Interviewer: The target is a TIGR03618 family F420-dependent PPOX class oxidoreductase from the Terrabacteria group.

Target sequence: MAYSAALEAFLAEPRNVMVAGIRKDGRPHLSPNWFFWDGERFYVSTTRKRVKYAIFRRDPRAELVVDDATGYRYVRVPATTEIREDVGANVSLFRAIREKHGRATPPDDQLAADLLADDRVLLVFTPTAPSSSWTSVGLT

Starting minibinder: SDADDEIKLLIDALLDIIEAYQNIAETKGDEADKQRKFAVLKEAFDAQVAVLIQRARELGFDVDAALEKLRSAAKSGYNAETVRFFFGL

Predicted structure:
């Protein structure tokens, strides 16, 4: 099934993504995250001190779920993770995450300085299967 | 070690609460509603710190070291207002 306007609208709303990664002992780790979807990739802000950073630095395999809390509207996306550590080069994506969720956002120079001071990195999730193979419930 | 890993996970769960506070504090919205959310987060934080302390004791992990790891992680990742809200000055 082709990517749809309903799915795009659903991903554009300020809701969390549940990000699953693989801990070093093979157990799952799940975390709720703010995210931005640009039509191609999911973007999540984190810091180097967080468990999810260590998880994805070791094993890039991820599974993503975005839902509306009812259990009747959701999408599940298999993905691989890249970590982008240059916050200045990616400042527009950090802004996009914050603005989607209504957080006040300073100008680019100040934002980049704040991100660097907070030891922030960007987790970039690229779907590993075409959208026709994603599980999509109540969105099409 | 397994003890070290469990303490790291408990600290990371506390950092989720701290991050939620800072995100809400910097989001435009009704102040009364924000204050209700802050109260919920503080209560959850205090309860989870008690869990960290209890679990550190059960595992033979130094409680003061666990609390210092938490405090250090918070100070390096969140602004002064946020740290002050959870730890005091």
């Amino acid at each position: 099934m082709a990517y749809s306007a309903a799915l795009e609208a659903f991903l554009a709303e300020p809701r969390n993504v549940m990000v699953a990664g693989i801990r070093k002992d093979g157990r799952p780790h799940l975390s709720p995250n703010w995210f931005f979807w640009d039509g191609e990739r999911f973007y999540v802000s984190t810091t180097r001190k967080r468990v999810k950073y260590a998880i994805f630095r070791r094993d890039p395999r991820a599974e993503l779920v975005v839902d509306d809390a009812t259990g009747y509207r959701y999408v599940r996306v298999p993905a691989t993770t890249e970590i982008r550590e240059d916050v200045g080069a990616n400042v527009s994506l950090f802004r996009a995450i914050r603005e989607k969720h209504g957080r006040a956002t300073p100008p680019d120079d100040q934002l980049a300085a704040d991100l660097l001071a907070d030891d922030r990195v960007l987790l970039v999730f690229t779907p590993t299967a075409p959208s026709s193979s994603w599980t999509s419930v109540g969105l099409t | 070690s397994d003890a070290d890993d469990e303490i790291k996970l408990l600290i990371d769960a506390l950092l989720d609460i701290i991050e939620a506070y800072q995100n809400i504090a910097e989001t435009k919205g009704d102040e009364a509603d924000k204050q209700r959310k802050f109260a919920v987060l503080k209560e959850a934080f205090d309860a989870q710190v008690a869990v960290l302390i209890q679990r550190a004791r059960e595992l033979g992990f130094d409680v003061d070291a666990a609390l210092e790891k938490l405090r250090s992680a918070a100070k390096s990742g969140y602004n002064a207002e946020t740290v002050r809200f959870f730890f005091g000055l």

Designer: All the structures and binding effects here are computed, not measured, and may be mistaken.

Interviewer: Does replacing two binder residues together, L9Q and N23I, favour binding or disfavour it?

Designer: It strongly disfavours predicted binding. In our template, the starting design, both sit on helix 1: L9 rests against target V51, while N23 lies against target W34 and hydrogen-bonds to target R103. Glutamine is more polar than leucine, and isoleucine cannot make that bond. No reliable pose emerges, and either replacement could be responsible.

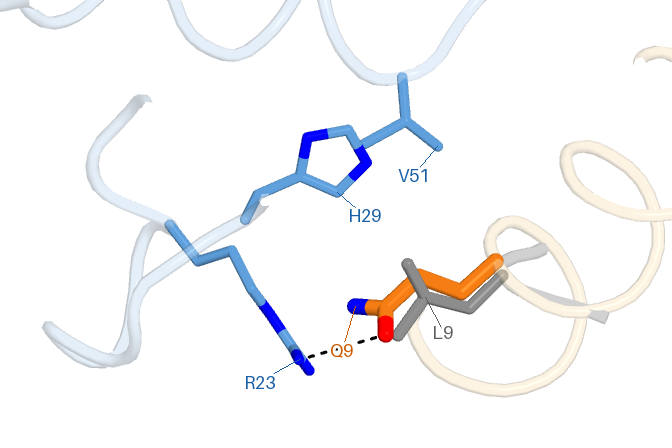
L9Q beside target R23, H29 and V51, with the old side chain gray, the new one orange and the target's residues blue. Here and below, any dashes link polar atoms that lie close in one sampled model; a bond that most other predictions lack is treated as absent in the text.

Interviewer: Should D12N go into the affinity-maturation round?

Designer: No; it seems to undermine predicted binding severely. On helix 1, D12 forms a salt bridge with target R50, hydrogen-bonds to the target backbone around R50 and V51, and leans on that valine. Asparagine is similar in shape but neutral, and the model cannot place the binder convincingly, so the charge probably matters.

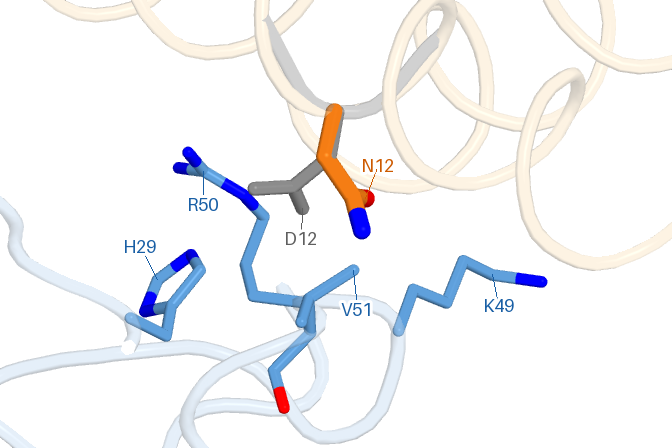
D12N overlaid on the template's pose, near target H29, K49, R50 and V51.

Interviewer: True or false: D12Q with E26Y would boost affinity.

Designer: False; predicted affinity falls sharply. Near the end of helix 1, E26 lies along target R103, pairs with its charge and makes a backbone-to-backbone hydrogen bond with target A104. This design removes two acids and has no dependable pose. Given D12N, the glutamine might be enough, but it is not tested alone.

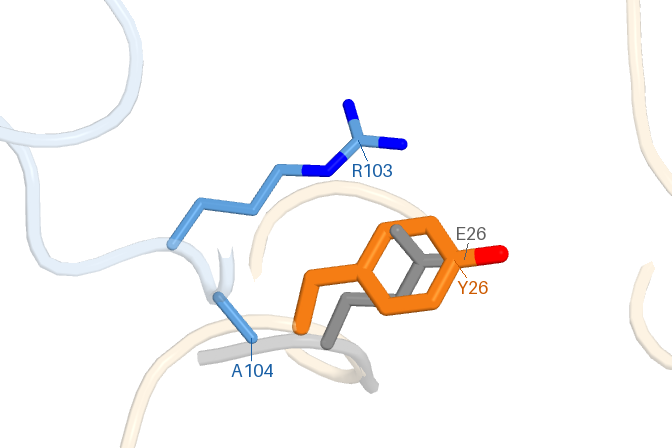
E26Y overlaid on the template's pose, near target R103 and A104.

Interviewer: Does D16N compromise binding relative to the template?

Designer: No, the predictions roughly match. One helical turn from D12, D16 also forms a salt bridge with target R50. Asparagine substitutes a hydrogen bond, which apparently suffices here. The template keeps D16.

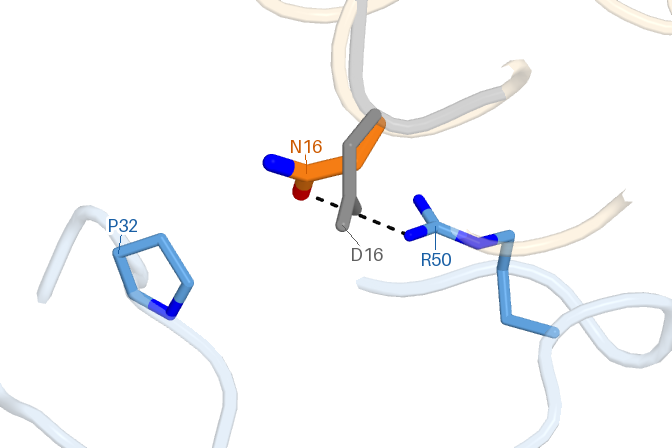
D16N with target P32 and R50.

Interviewer: Should I expect D12L to leave binding intact, or change it?

Designer: Expect a large change for the worse. Leucine might suit target V51, but its side chain offers neither a charge for target R50 nor an acceptor for the target's backbone. The binder's position becomes uncertain.

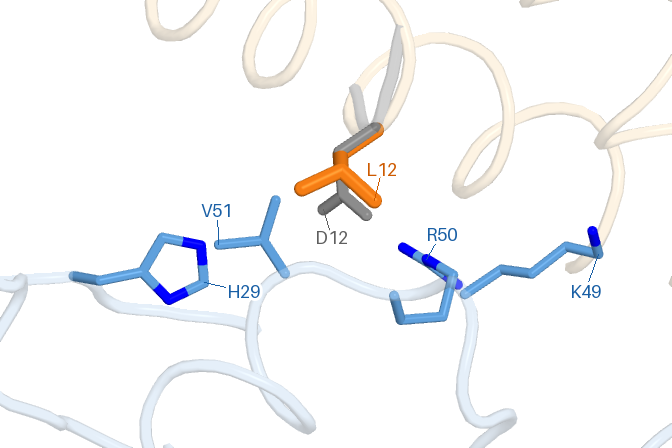
D12L overlaid on the template's pose, near target H29, K49, R50 and V51.

Interviewer: Explain what A20Y does to binding.

Designer: It enhances predicted binding. A20, on helix 1, has no lasting contact with the target, whereas tyrosine just grazes target P32. Binder A73 also gains a backbone hydrogen bond to target K49. The ring may help seat the binder, though so light a touch hardly explains the gain. Y20 joins the template.

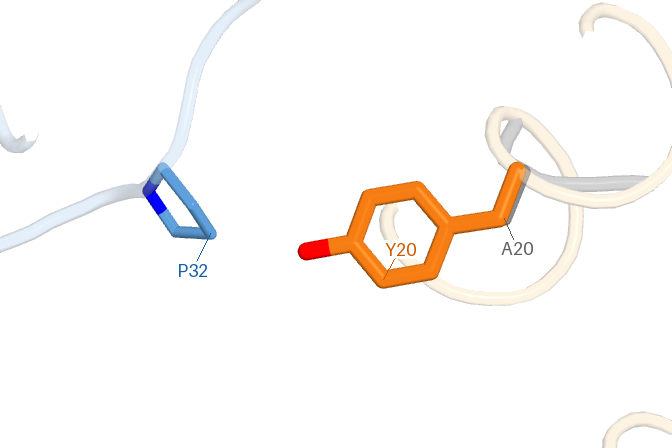
A20Y with target P32.

Interviewer: Does V51Q in the binder favour binding or disfavour it?

Designer: Neither, the prediction suggests. This position is on helix 2, where neither valine nor glutamine consistently reaches the target. Binder L15 and A73 lose contacts with target K49, without evident cost. The template keeps its valine.

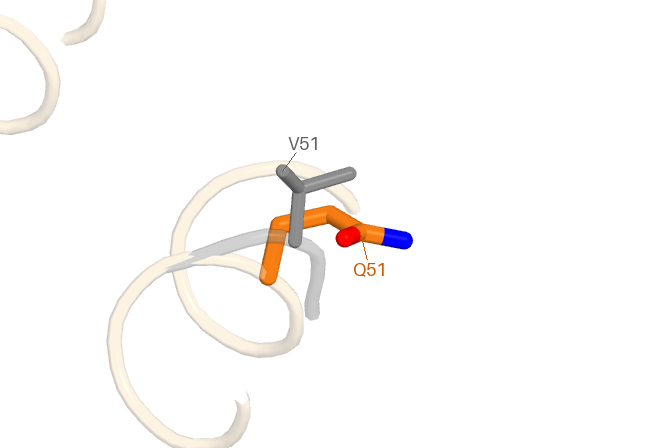
Binder V51Q, with no target residue near enough to be drawn.

Interviewer: Should E26Y on its own go into affinity maturation?

Designer: No; it is predicted to undermine binding to the target. Tyrosine still lies against target R103, but the salt bridge and the backbone bond to target A104 disappear. Binder E19 also loses its salt bridge to target R50, and binder A73 its bond to target K49, so the cost may be spread across the interface.

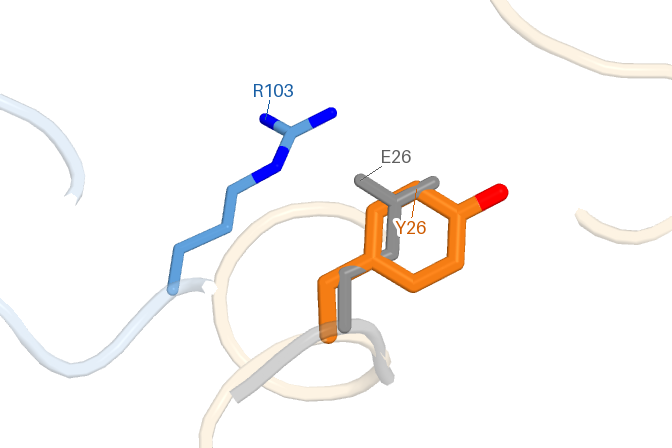
E26Y with target R103.

Interviewer: True or false: L9W would boost affinity.

Designer: False; computed affinity goes down. Leucine touches only target V51, while tryptophan also reaches target R23 and H29. However, binder L15 and A73 lose their contacts with target K49. The bulky ring may shift the binder, gaining local contact at the expense of the overall fit.

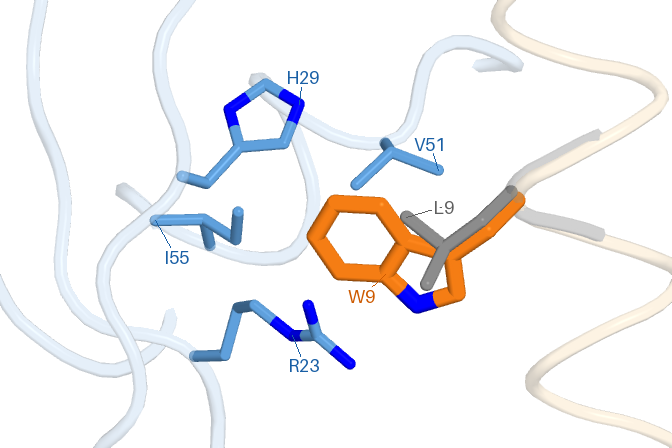
L9W with target R23, H29, V51 and I55.

Interviewer: Does N23F with G77Y compromise binding relative to the template?

Designer: Yes, heavily, in the prediction. F23 lies against target W34 and R103 but cannot keep asparagine's hydrogen bond. G77, in a binder loop, skims target K49, D118 and R120; tyrosine there settles against K49 alone. Binder Y20 gains contact with target N16 and P32, while binder L15 loses target K49. The missing bond or a crowded loop could each be to blame.

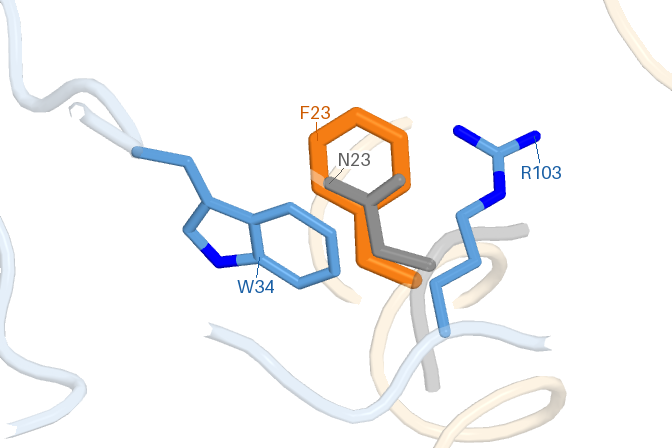
N23F with target W34 and R103.

Interviewer: Should I expect L9Y with E26R to leave binding intact, or change it?

Designer: Change it, much for the worse, by the model's account. Y9 extends from target V51 to H29 and R23, hydrogen-bonding to the latter. R26 still touches target R103, but puts a positive charge where an acid paired with it. Binder E19 loses its bridge to target R50, and binder N23 its bond to target R103. Repulsion is plausible, though the bulkier residue 9 may contribute.

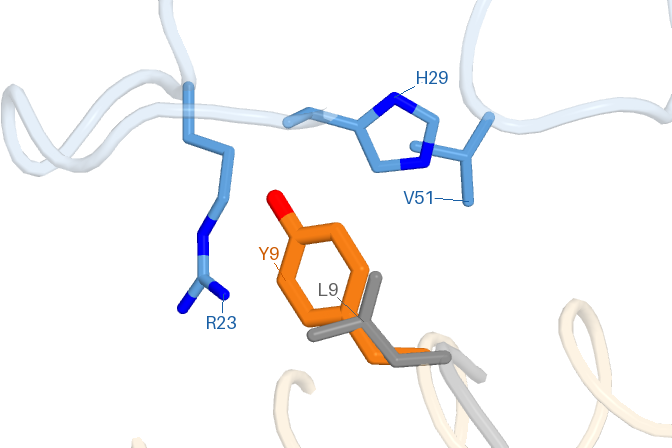
L9Y with target R23, H29 and V51.

Interviewer: Explain what E19R with K28M does to binding.

Designer: It greatly impairs predicted binding. On helix 1, E19 bridges target R50 and R120. Arginine gives up both salt bridges and brings its charge close to R50, though it hydrogen-bonds to the backbone of target P32. Loop residue 28 only brushes target G102, as lysine or methionine, and binder L15 loses target K49. Charge reversal is the likelier cause, but it is not isolated.

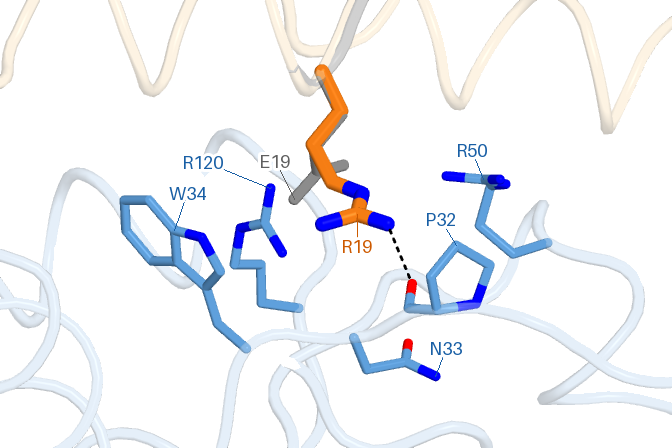
E19R with target P32, N33, W34, R50 and R120.

Interviewer: Does A73Y with F85D favour binding or disfavour it?

Designer: It favours predicted binding. On helix 3, Y73 rests against target K49 in place of alanine's backbone hydrogen bond; aromatic rings can fit well along lysine's hydrocarbon stem. Residue 85, on helix 4, has no persistent target contact before or after. Binder Y78 gains a backbone hydrogen bond to target D118. The credit cannot be divided between the replacements, and both enter the template.

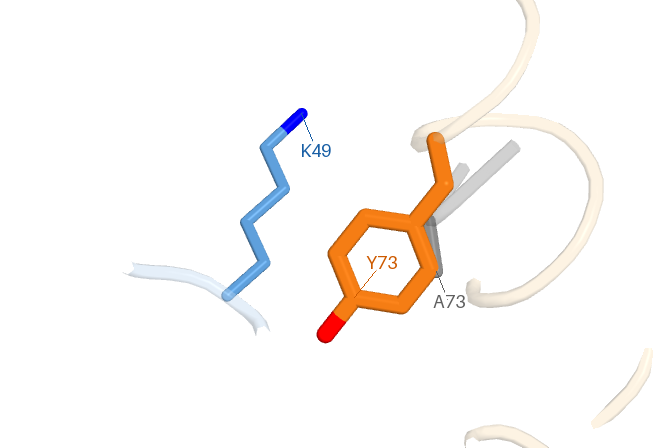
A73Y with target K49.

Interviewer: Should D12F go into affinity maturation?

Designer: No; predicted binding suffers badly, and no trustworthy pose remains. Phenylalanine puts a large nonpolar ring where aspartate engages target R50 and the neighbouring backbone. Like the other replacements here, it lacks the carboxylate that seems to anchor the binder.

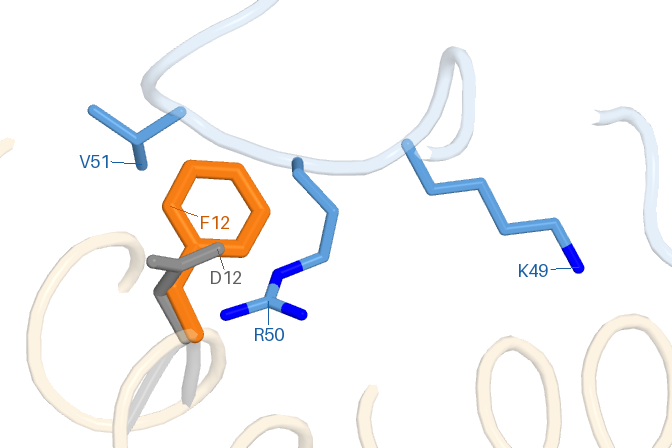
D12F overlaid on the template's pose, near target K49, R50 and V51.

Interviewer: True or false: N23T would boost affinity.

Designer: False; modelled affinity drops. Threonine keeps the contact with target W34 but loses the hydrogen bond to target R103, and binder T27 comes away from target G102. Being polar is apparently not enough: asparagine's amide probably has the reach this spot needs.

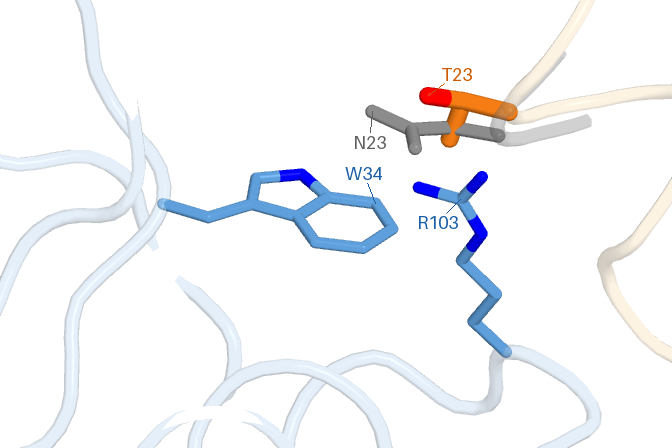
N23T with target W34 and R103.

Interviewer: Does E26Y compromise binding relative to the present template, with Y73 and D85?

Designer: No, it is predicted to roughly match it. Tyrosine again lies on target R103 without a salt bridge, but this time the backbone bond to target A104 survives and no other contacts are lost. The value of that salt bridge seems to depend on the rest of the binder. The template retains E26.

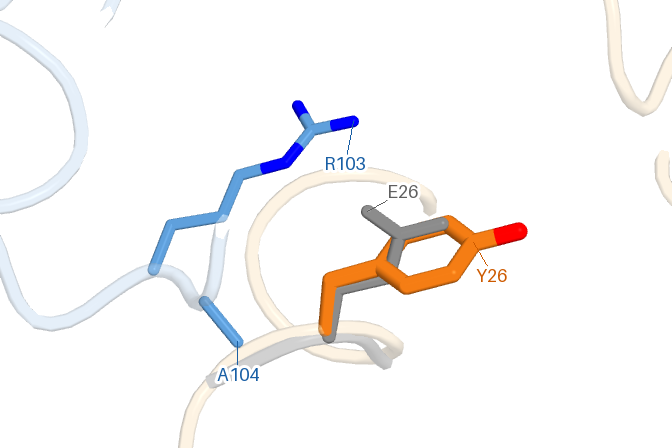
E26Y with target R103 and A104.

Interviewer: Should I expect E19D with E26L to leave binding intact, or change it?

Designer: Expect a change for the worse. The shorter D19 keeps its salt bridge to target R50 but not to R120. L26 touches target R103 without the charge pairing or the backbone bond to target A104, and binder Y78 loses its bond to target D118. Either replacement could account for the decline.

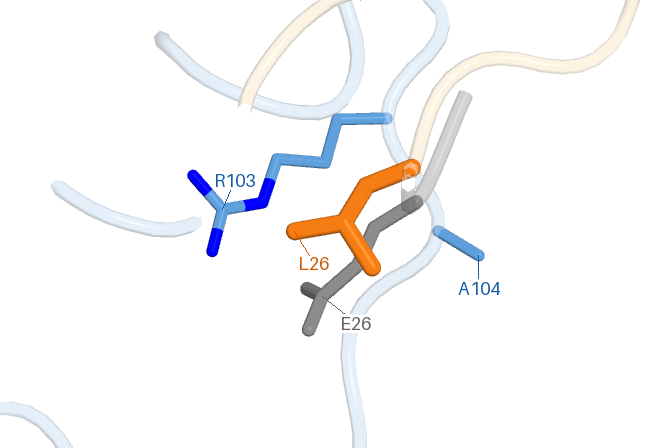
E26L with target R103 and A104.

Interviewer: Explain what D16E with T27L does to binding.

Designer: It severely impairs predicted binding. E16 preserves the salt bridge to target R50, while loop residue 27 moves from target G102 to W34 on becoming leucine. Binder D12 loses its backbone hydrogen bond to target R50. Either larger side chain might nudge helix 1 out of place, but the contacts do not say which.

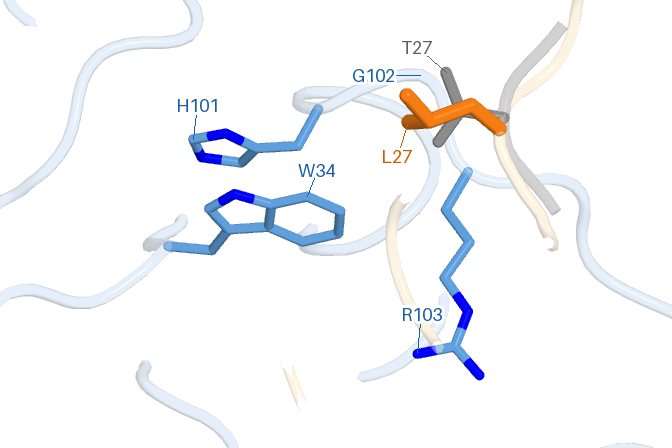
T27L with target W34, H101, G102 and R103.

Interviewer: Which design is best overall?

Designer: The template carrying A20Y, A73Y and F85D. Its predicted binding is far better than the starting design's, and its interface is modelled with confidence.

Final sequence: SDADDEIKLLIDALLDIIEYYQNIAETKGDEADKQRKFAVLKEAFDAQVAVLIQRARELGFDVDAALEKLRSYAKSGYNAETVRDFFGL

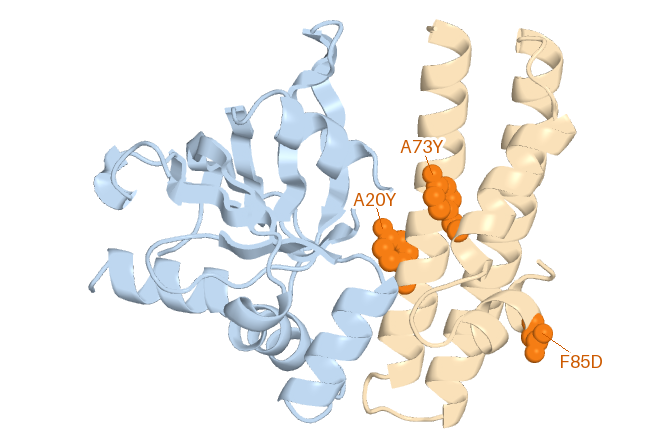
The whole final complex, with the target pale blue, the binder pale orange and the side chains that differ from the start as orange spheres.

Interviewer: What does this target want from a binder?

Designer: The predictions favour a helix that presents acids to the target's arginines. Binder D12 looks the most demanding, engaging target R50 and the adjacent backbone; every design replacing it loses its pose. Glutamate at binder position 19 reaches both target R50 and R120, while position 16 accepts a neutral amide. Asparagine at binder position 23 suits target W34 and R103. Glutamate is the safer choice at binder position 26, although tyrosine is tolerated in one template.

Around that polar core, the predictions favour binder L9 against target V51, L15 against target R50 and T27 against target G102. They also favour tyrosine at binder position 20 and, tested only alongside D85, at 73 against target K49, with binder Y78 meeting target D114 and D118.

They argue against removing D12's charge, putting tryptophan at position 9 or giving up N23's hydrogen bond. On the weaker evidence of paired replacements, they also discourage positive charges at binder positions 19 and 26 and extra bulk at 27 and 77.